The target is OsmC, the osmotically inducible protein of bacteria. The site is a patch of strands and loops that includes its C-terminal tail, with aromatic and aliphatic side chains lying beside acidic ones.

Target sequence: MTSKVTYKGSLRTECEHLKSGNTFITDAPTDNNGKGEAFSPTDTVATALASCMLTVIGIKANQSGFMIDGAYAEVIKTMASNPRRISKLEVNLTFPKSYDDKTKKIIEHTAETCPVHYSLHPDIEKIVKFFYLDE

Starting nanobody (VHH): QVQLQESGGGLVQPGGSLRLSCAASGSISSFTRVGWYRQDPGKGRELVALIHSDGRRGYAGSVKGRFTISRDNAKNTVYLEMSSLKPEDTAVYYCNAFDSRRGLPADRFWGQGTQVTVSS

Here is the predicted structure of the unmutated complex.
């Protein structure tokens, strides 16, 4: 069993990862009857895409002998209506240095083939951009 | 609280150059990063260049080698030097600042934009 999700009232949930005991909360967004004081459920979907990309790039970095510590993602979620849904996810990945071209190709291919990317609804537009900081 | 004002846009021929300025009403040294975005009508904003508080810079592939971001902390200003301009660079250009250390929403520190038009 992966997780337990409990409705805590006031449009908030507590999500427990059962194997570790770690938890997080969700709140409905302000444009959908919530207070917007935590990730909304769709914010967690958007954020999971970025987290997946960085995680699989980290695995590849360990295998290939390069480091990405300090890499981060900036995520923009766009909602549509009828029905209310995610229509676009934009992920801007920024890496701590400018790697050689071979390493950049590894990073970029790995990001675009992560499991969450494959698992999201195909109608969601997914835009991934890569930025490599100069020294 | 902090306000950003873009300037320096205009009409230029293909191959031309422009320098955009983003003047801040407060100290820019407190932001973890400042970025330049551009937007065509009816589209979302595209990040084209960014500069971190430690001076490191990043560029979108479409502008790398043609655009240079820099900052002058004494003037509280970030610049975007654009060269070898192409018609596809036509957009409204915005600057944006982010300071995660203060817990402020990142997208609240936008300027009003400056129009760049590259046309013969």
């Amino acid at each position: 069993m992966t997780s337990k999700v409990t409705y805590k009232g006031s449009l908030r949930t507590e999500c427990e990862h059962l194997k570790s005991g770690n938890t997080f909360i969700t709140d409905a967004p302000t444009d959908n009857n919530g207070k917007g004081e935590a990730f909304s459920p769709t914010d967690t979907v958007a954020t999971a895409l970025a987290s997946c990309m960085l995680t699989v790039i980290g695995i590849k970095a360990n295998q290939s002998g390069f480091m990405i510590d300090g890499a981060y993602a900036e995520v923009i979620k766009t909602m549509a209506s009828n029905p209310r849904r995610i229509s676009k996810l934009e992920v801007n990945l920024t890496f701590p240095k400018s790697y050689d071209d071979k390493t950049k190709k590894i990073i970029e291919h790995t990001a675009e083939t992560c499991p969450v990317h494959y698992s999201l609804h195909p109608d969601i537009e997914k835009i991934v951009k890569f930025f490599y900081l100069d020294e | 609280q902090v306000q950003l004002q873009e300037s320096g846009g205009g009409l230029v021929q293909p191959g031309g150059s422009l320098r955009l300025s983003c003047a801040a009403s407060g100290s820019i040294s407190s932001f973890t990063r400042v970025g330049w975005y551009r937007q065509d009508p009816g589209k979302g904003r595209e990040l084209v260049a960014l500069i971190h508080s430690d001076g490191r810079r990043g560029y979108a592939g479409s502008v790398k080698g043609r655009f240079t971001i820099s900052r002058d902390n004494a003037k509280n200003t970030v610049y975007l030097e654009m060269s070898s301009l192409k018609p596809e660079d036509t957009a409204v250009y915005y600057c944006n600042a982010f300071d995660s250390r203060r817990g402020l929403p990142a997208d609240r520190f936008w300027g009003q934009g400056t129009q760049v038009t590259v046309s013969s």

Numbering is sequential along each chain, with no antibody scheme. The structures and binding effects here are all computed, and it would take experiments to confirm them.

At the start, binder R33 in CDR1 forms a salt bridge with target E74. In CDR2, H52 hydrogen-bonds to target Y72, R56 to the backbone of target P96, and R57 pairs backbone to backbone with target D134. Binder L47, L50 and A60 rest against target F131, and framework E46 pairs with target K129.

## Variant 1

Swapping L to I at position 50 and R to Y at position 57, both in CDR2, ranks worse than the start. The old residues contact target F131 and D134, but the variant cannot be placed reliably, so its contacts are unknown and either swap could be responsible.

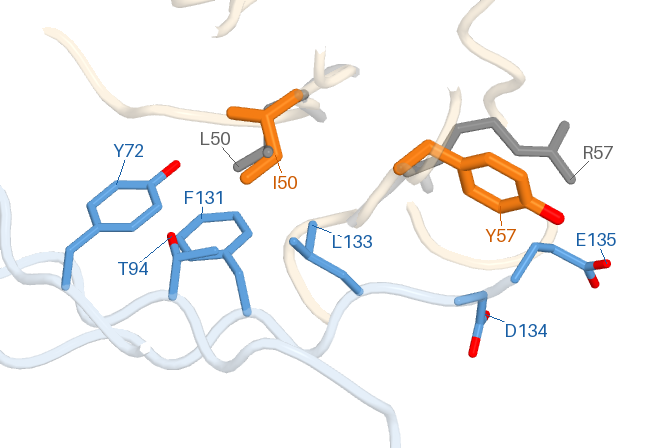
L to I at position 50 and R to Y at position 57, with old side chains gray, new ones orange and target residues, including F131 and D134, blue. In every panel, a dashed line is a polar contact in that particular model; the discussion ignores those that don't recur across predictions.

## Variant 2

R to H at position 33 with Y to L at position 59 is expected to hurt badly. No dependable pose emerges. Binder Y59 in CDR2 only grazes the target, whereas R33 pairs with target E74, so the shorter, mostly neutral histidine is the likelier culprit, though it is not isolated.

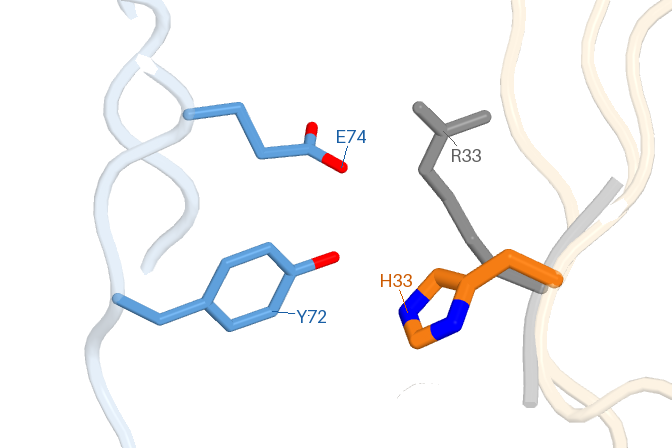
R to H at position 33, laid onto the earlier pose beside target Y72 and E74.

## Variant 3

On its own, Y to H at position 59 ranks better and becomes the current lead. Tyrosine brushes target F130, F131 and D134, and histidine just the first two. Framework L47 gains packing against target N92, so the smaller ring may let its neighbors settle differently.

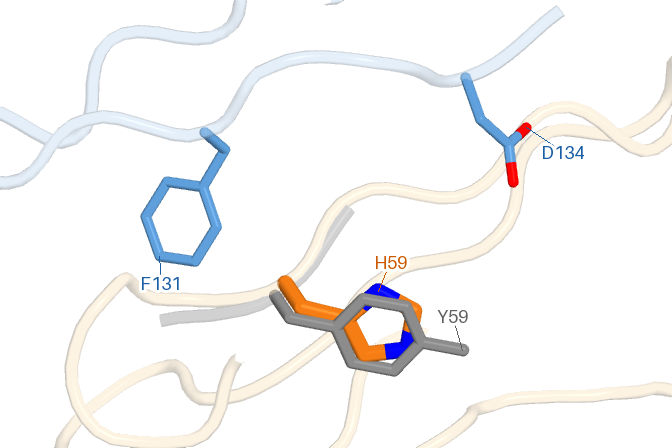
Y to H at position 59, near target F131 and D134.

## Variant 4

Two CDR3 swaps, R to P at position 102 and R to Q at position 108, rank far better, and both are carried forward. Neither position holds a stable target contact before or after, so contacts don't explain the gain. Proline might stiffen the loop, or shedding positive charge might matter.

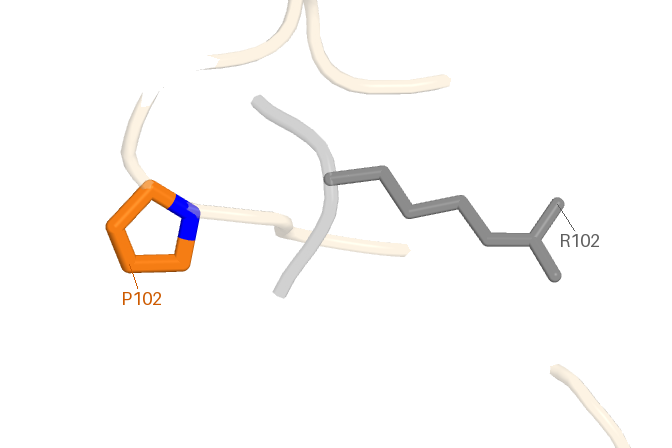
R to P at position 102, with the old binder laid onto the new pose and no target residue near enough to draw.

## Variant 5

Combining R to F at position 33, D to L at position 99 and D to E at position 107 ranks far worse than the current lead. The pose becomes uncertain. Phenylalanine cannot keep the salt bridge to target E74, while the two CDR3 aspartates have no lasting target contact to lose, though they could shape the loop.

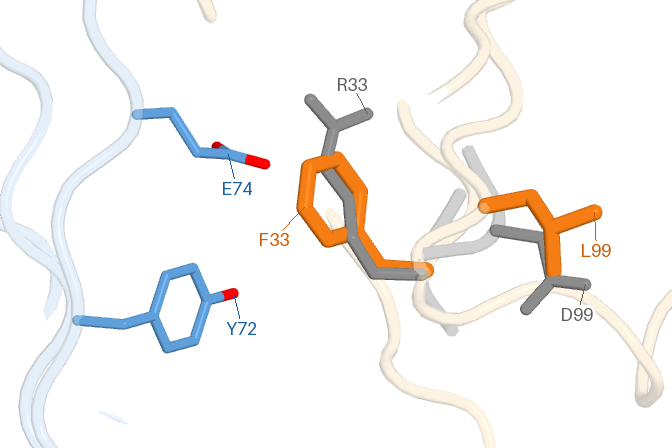
R to F at position 33 and D to L at position 99, laid onto the earlier pose by target Y72 and E74.

## Variant 6

R to K at positions 33 and 56, plus F to T at position 98, is expected to hurt. Binder K33 keeps the salt bridge to target E74. K56 still lies against target L133 but drops the hydrogen bond to P96, and in CDR3, T98 loses phenylalanine's faint contact with target E74. This variant alone cannot assign the cost.

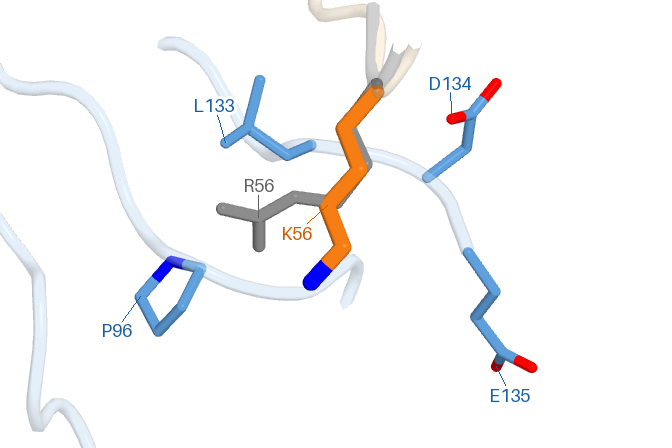
R to K at position 56, with target P96 and L133.

## Variant 7

Taken alone, R to F at position 33 ranks far worse. The charge that pairs with target E74 is gone, and no trustworthy pose remains. With the rest of the current lead unchanged, the ring apparently cannot make up for that salt bridge.

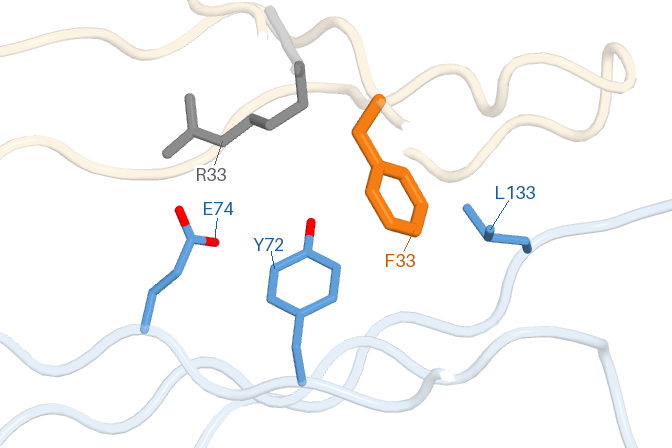
R to F at position 33, beside target Y72, E74 and L133.

## Variant 8

Pairing R to H at position 33 with L to F at position 50 is expected to hurt a great deal. The swaps alter both the partner of target E74 and a leucine against target F131, leaving the pose unresolved. Lost charge and added bulk are both plausible causes.

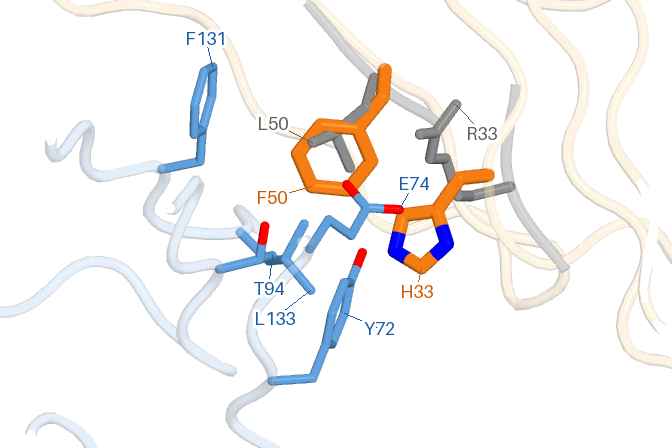
R to H at position 33 and L to F at position 50, laid onto the earlier pose near target E74 and F131.

## Variant 9

R to K at position 56 ranks about the same and is not kept. Packing against target L133 survives, while the hydrogen bond to the P96 backbone goes. That bond therefore seems dispensable, which points to position 33, position 98 or the combination as the trouble in variant 6.

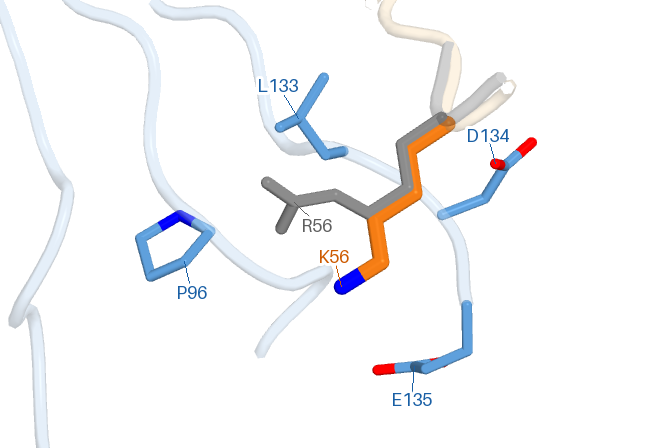
R to K at position 56, alongside target P96, L133, D134 and E135.

## Variant 10

With F to P at position 98, the design ranks worse. Both residues only skim target E74, so contacts say little. Proline restricts the backbone and removes an amide hydrogen, which may disturb the base of CDR3, or the aromatic ring itself may be missed.

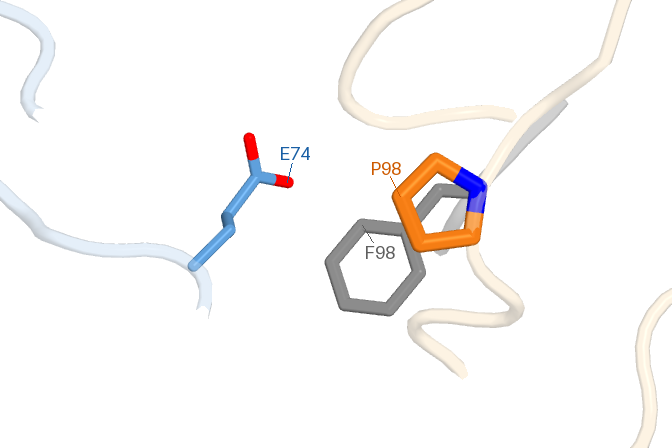
F to P at position 98, near target E74.

## Variant 11

Three CDR2 swaps, L to I at position 50, R to Q at position 57 and G to P at position 58, are expected to hurt severely. In the current lead, L50 meets target F131, R57 holds target D134 through backbone hydrogen bonds and a salt bridge, and G58 lightly touches target F131 to L133. The variant has no reliable pose. Proline could distort the backbone pairing, but the swaps cannot be separated.

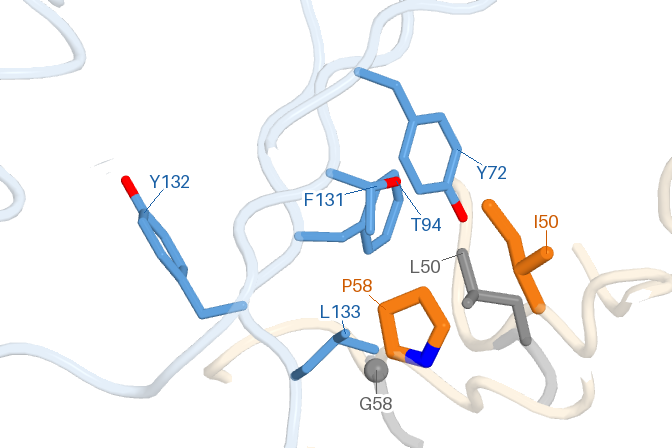
L to I at position 50 and G to P at position 58, with target F131, Y132 and L133.

## Variant 12

R to F at position 33 together with D to L at position 99 ranks far worse. The partner for target E74 is removed and the placement is again uncertain. The outcome resembles variant 7, so leucine in CDR3 offers no evident rescue.

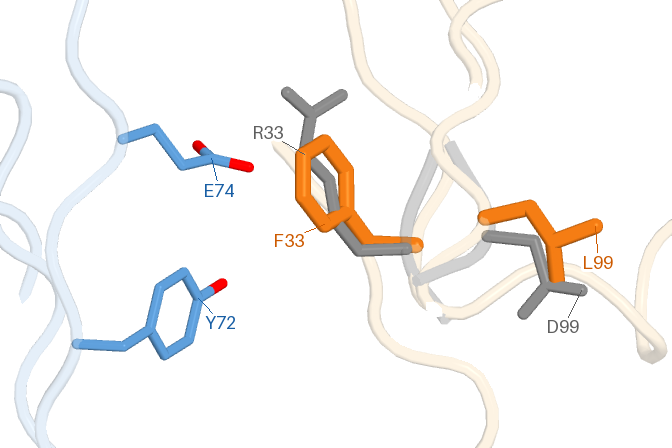
R to F at position 33 and D to L at position 99, overlaid on the earlier pose with target Y72 and E74.

## Variant 13

Changing R to N at position 57 is expected to hurt. Asparagine keeps the backbone-to-backbone bond with target D134 but loses the salt bridge and another hydrogen bond to it. Those losses may explain the drop when nothing else changes, as may asparagine's own backbone preferences.

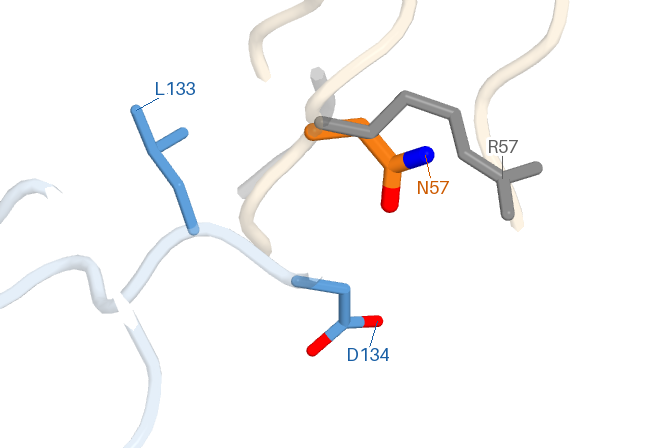
R to N at position 57, beside target L133 and D134.

## Variant 14

R to S at position 33, L to F at position 50 and H to Y at position 52 together rank far worse. The old residues engage target E74, F131, Y72 and L133, and the new ones cannot be located with confidence. Removing a charge while enlarging two CDR2 side chains may spoil the fit.

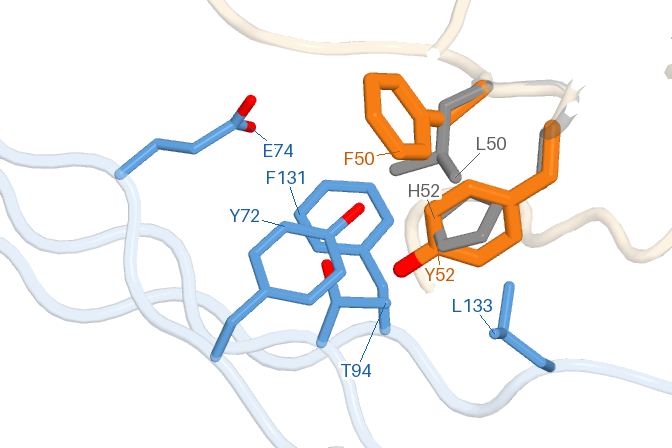
H to Y at position 52 and L to F at position 50, laid onto the earlier pose near target Y72, F131 and L133.

## Variant 15

Reverting H to Y at position 59 leaves the ranking essentially unchanged, so H59 stays. Either ring makes only glancing contact with target F130 and F131. Histidine's earlier advantage may depend on context, since CDR3 has changed in the meantime.

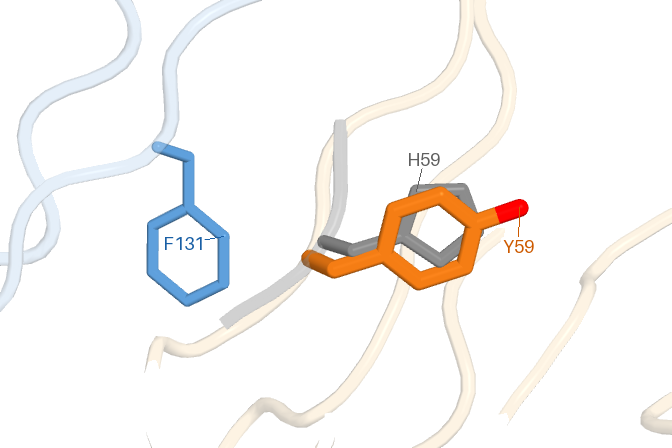
H to Y at position 59, next to target F131.

## Variant 16

R to A at position 57 with D to R at position 107 ranks level with the current lead and is not adopted. Alanine retains only the backbone pairing with target D134, and position 107 has no persistent contact either way. So the salt bridge looks optional here: alanine may suit this backbone better than asparagine, or the added CDR3 positive charge may compensate.

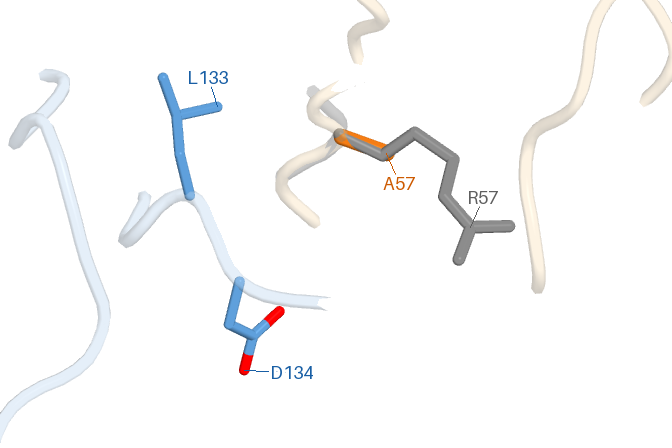
R to A at position 57, with target L133 and D134.

## Variant 17

R to F at position 33, H to N at position 52 and A to S at position 106 are together expected to help, and this becomes the current lead. The pose shifts. Binder F33 trades the E74 salt bridge for packing against target Y72, T94, F95, P96 and L133, while framework Y37 now hydrogen-bonds to target Y72 and E74.

Binder N52 gives up histidine's contacts with target Y72, stays against L133 and hydrogen-bonds to the P96 backbone. Binder R56 loses its hold on those last two residues, and E46 its salt bridge to target K129. Position 106 in CDR3 has no stable contact before or after.

Since F33 alone ranks far worse, the gain depends on the combination. The smaller N52 plausibly makes room for the ring, though a role for S106 cannot be excluded.

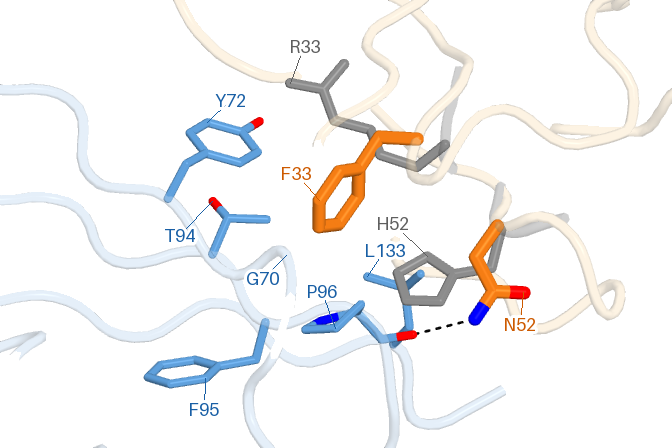
R to F at position 33 and H to N at position 52, with the old binder laid onto the new pose near target Y72, T94, F95, P96 and L133.

## What the predictions favor

Variant 17 is the best overall and ranks far better than the start, carrying F33, N52, H59, P102, S106 and Q108.

Final sequence: QVQLQESGGGLVQPGGSLRLSCAASGSISSFTFVGWYRQDPGKGRELVALINSDGRRGHAGSVKGRFTISRDNAKNTVYLEMSSLKPEDTAVYYCNAFDSRPGLPSDQFWGQGTQVTVSS

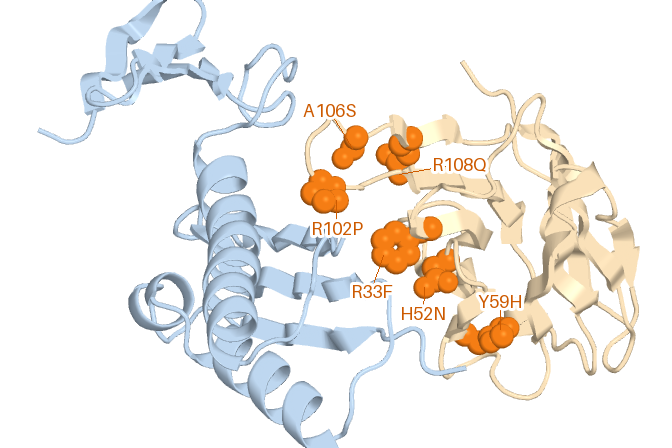
The whole final complex, with the target pale blue, the binder pale orange and side chains that differ from the start as orange spheres.

In this confidently modelled interface, the predictions favor an aromatic ring at binder position 33 on the target patch around Y72, P96 and L133, accompanied by a small polar residue at 52, with Y37 serving target E74. Binder leucines 47 and 50 cover target F131. The backbone at binder 57 pairs with target D134 and E135, and H59 hydrogen-bonds to the latter. In CDR3, F98 rests on target Y72, S100 bonds to the backbone of target G70, and P102 lies against target D69.

The predictions disfavor removing the positive charge at binder 33 without supporting swaps, and placing proline at 98 or asparagine at 57. Every variant replacing L50 also ranks worse, though always alongside other swaps. Above all, they favor choosing position 33 together with its neighbors: arginine alongside H52, or phenylalanine in the shifted arrangement with N52.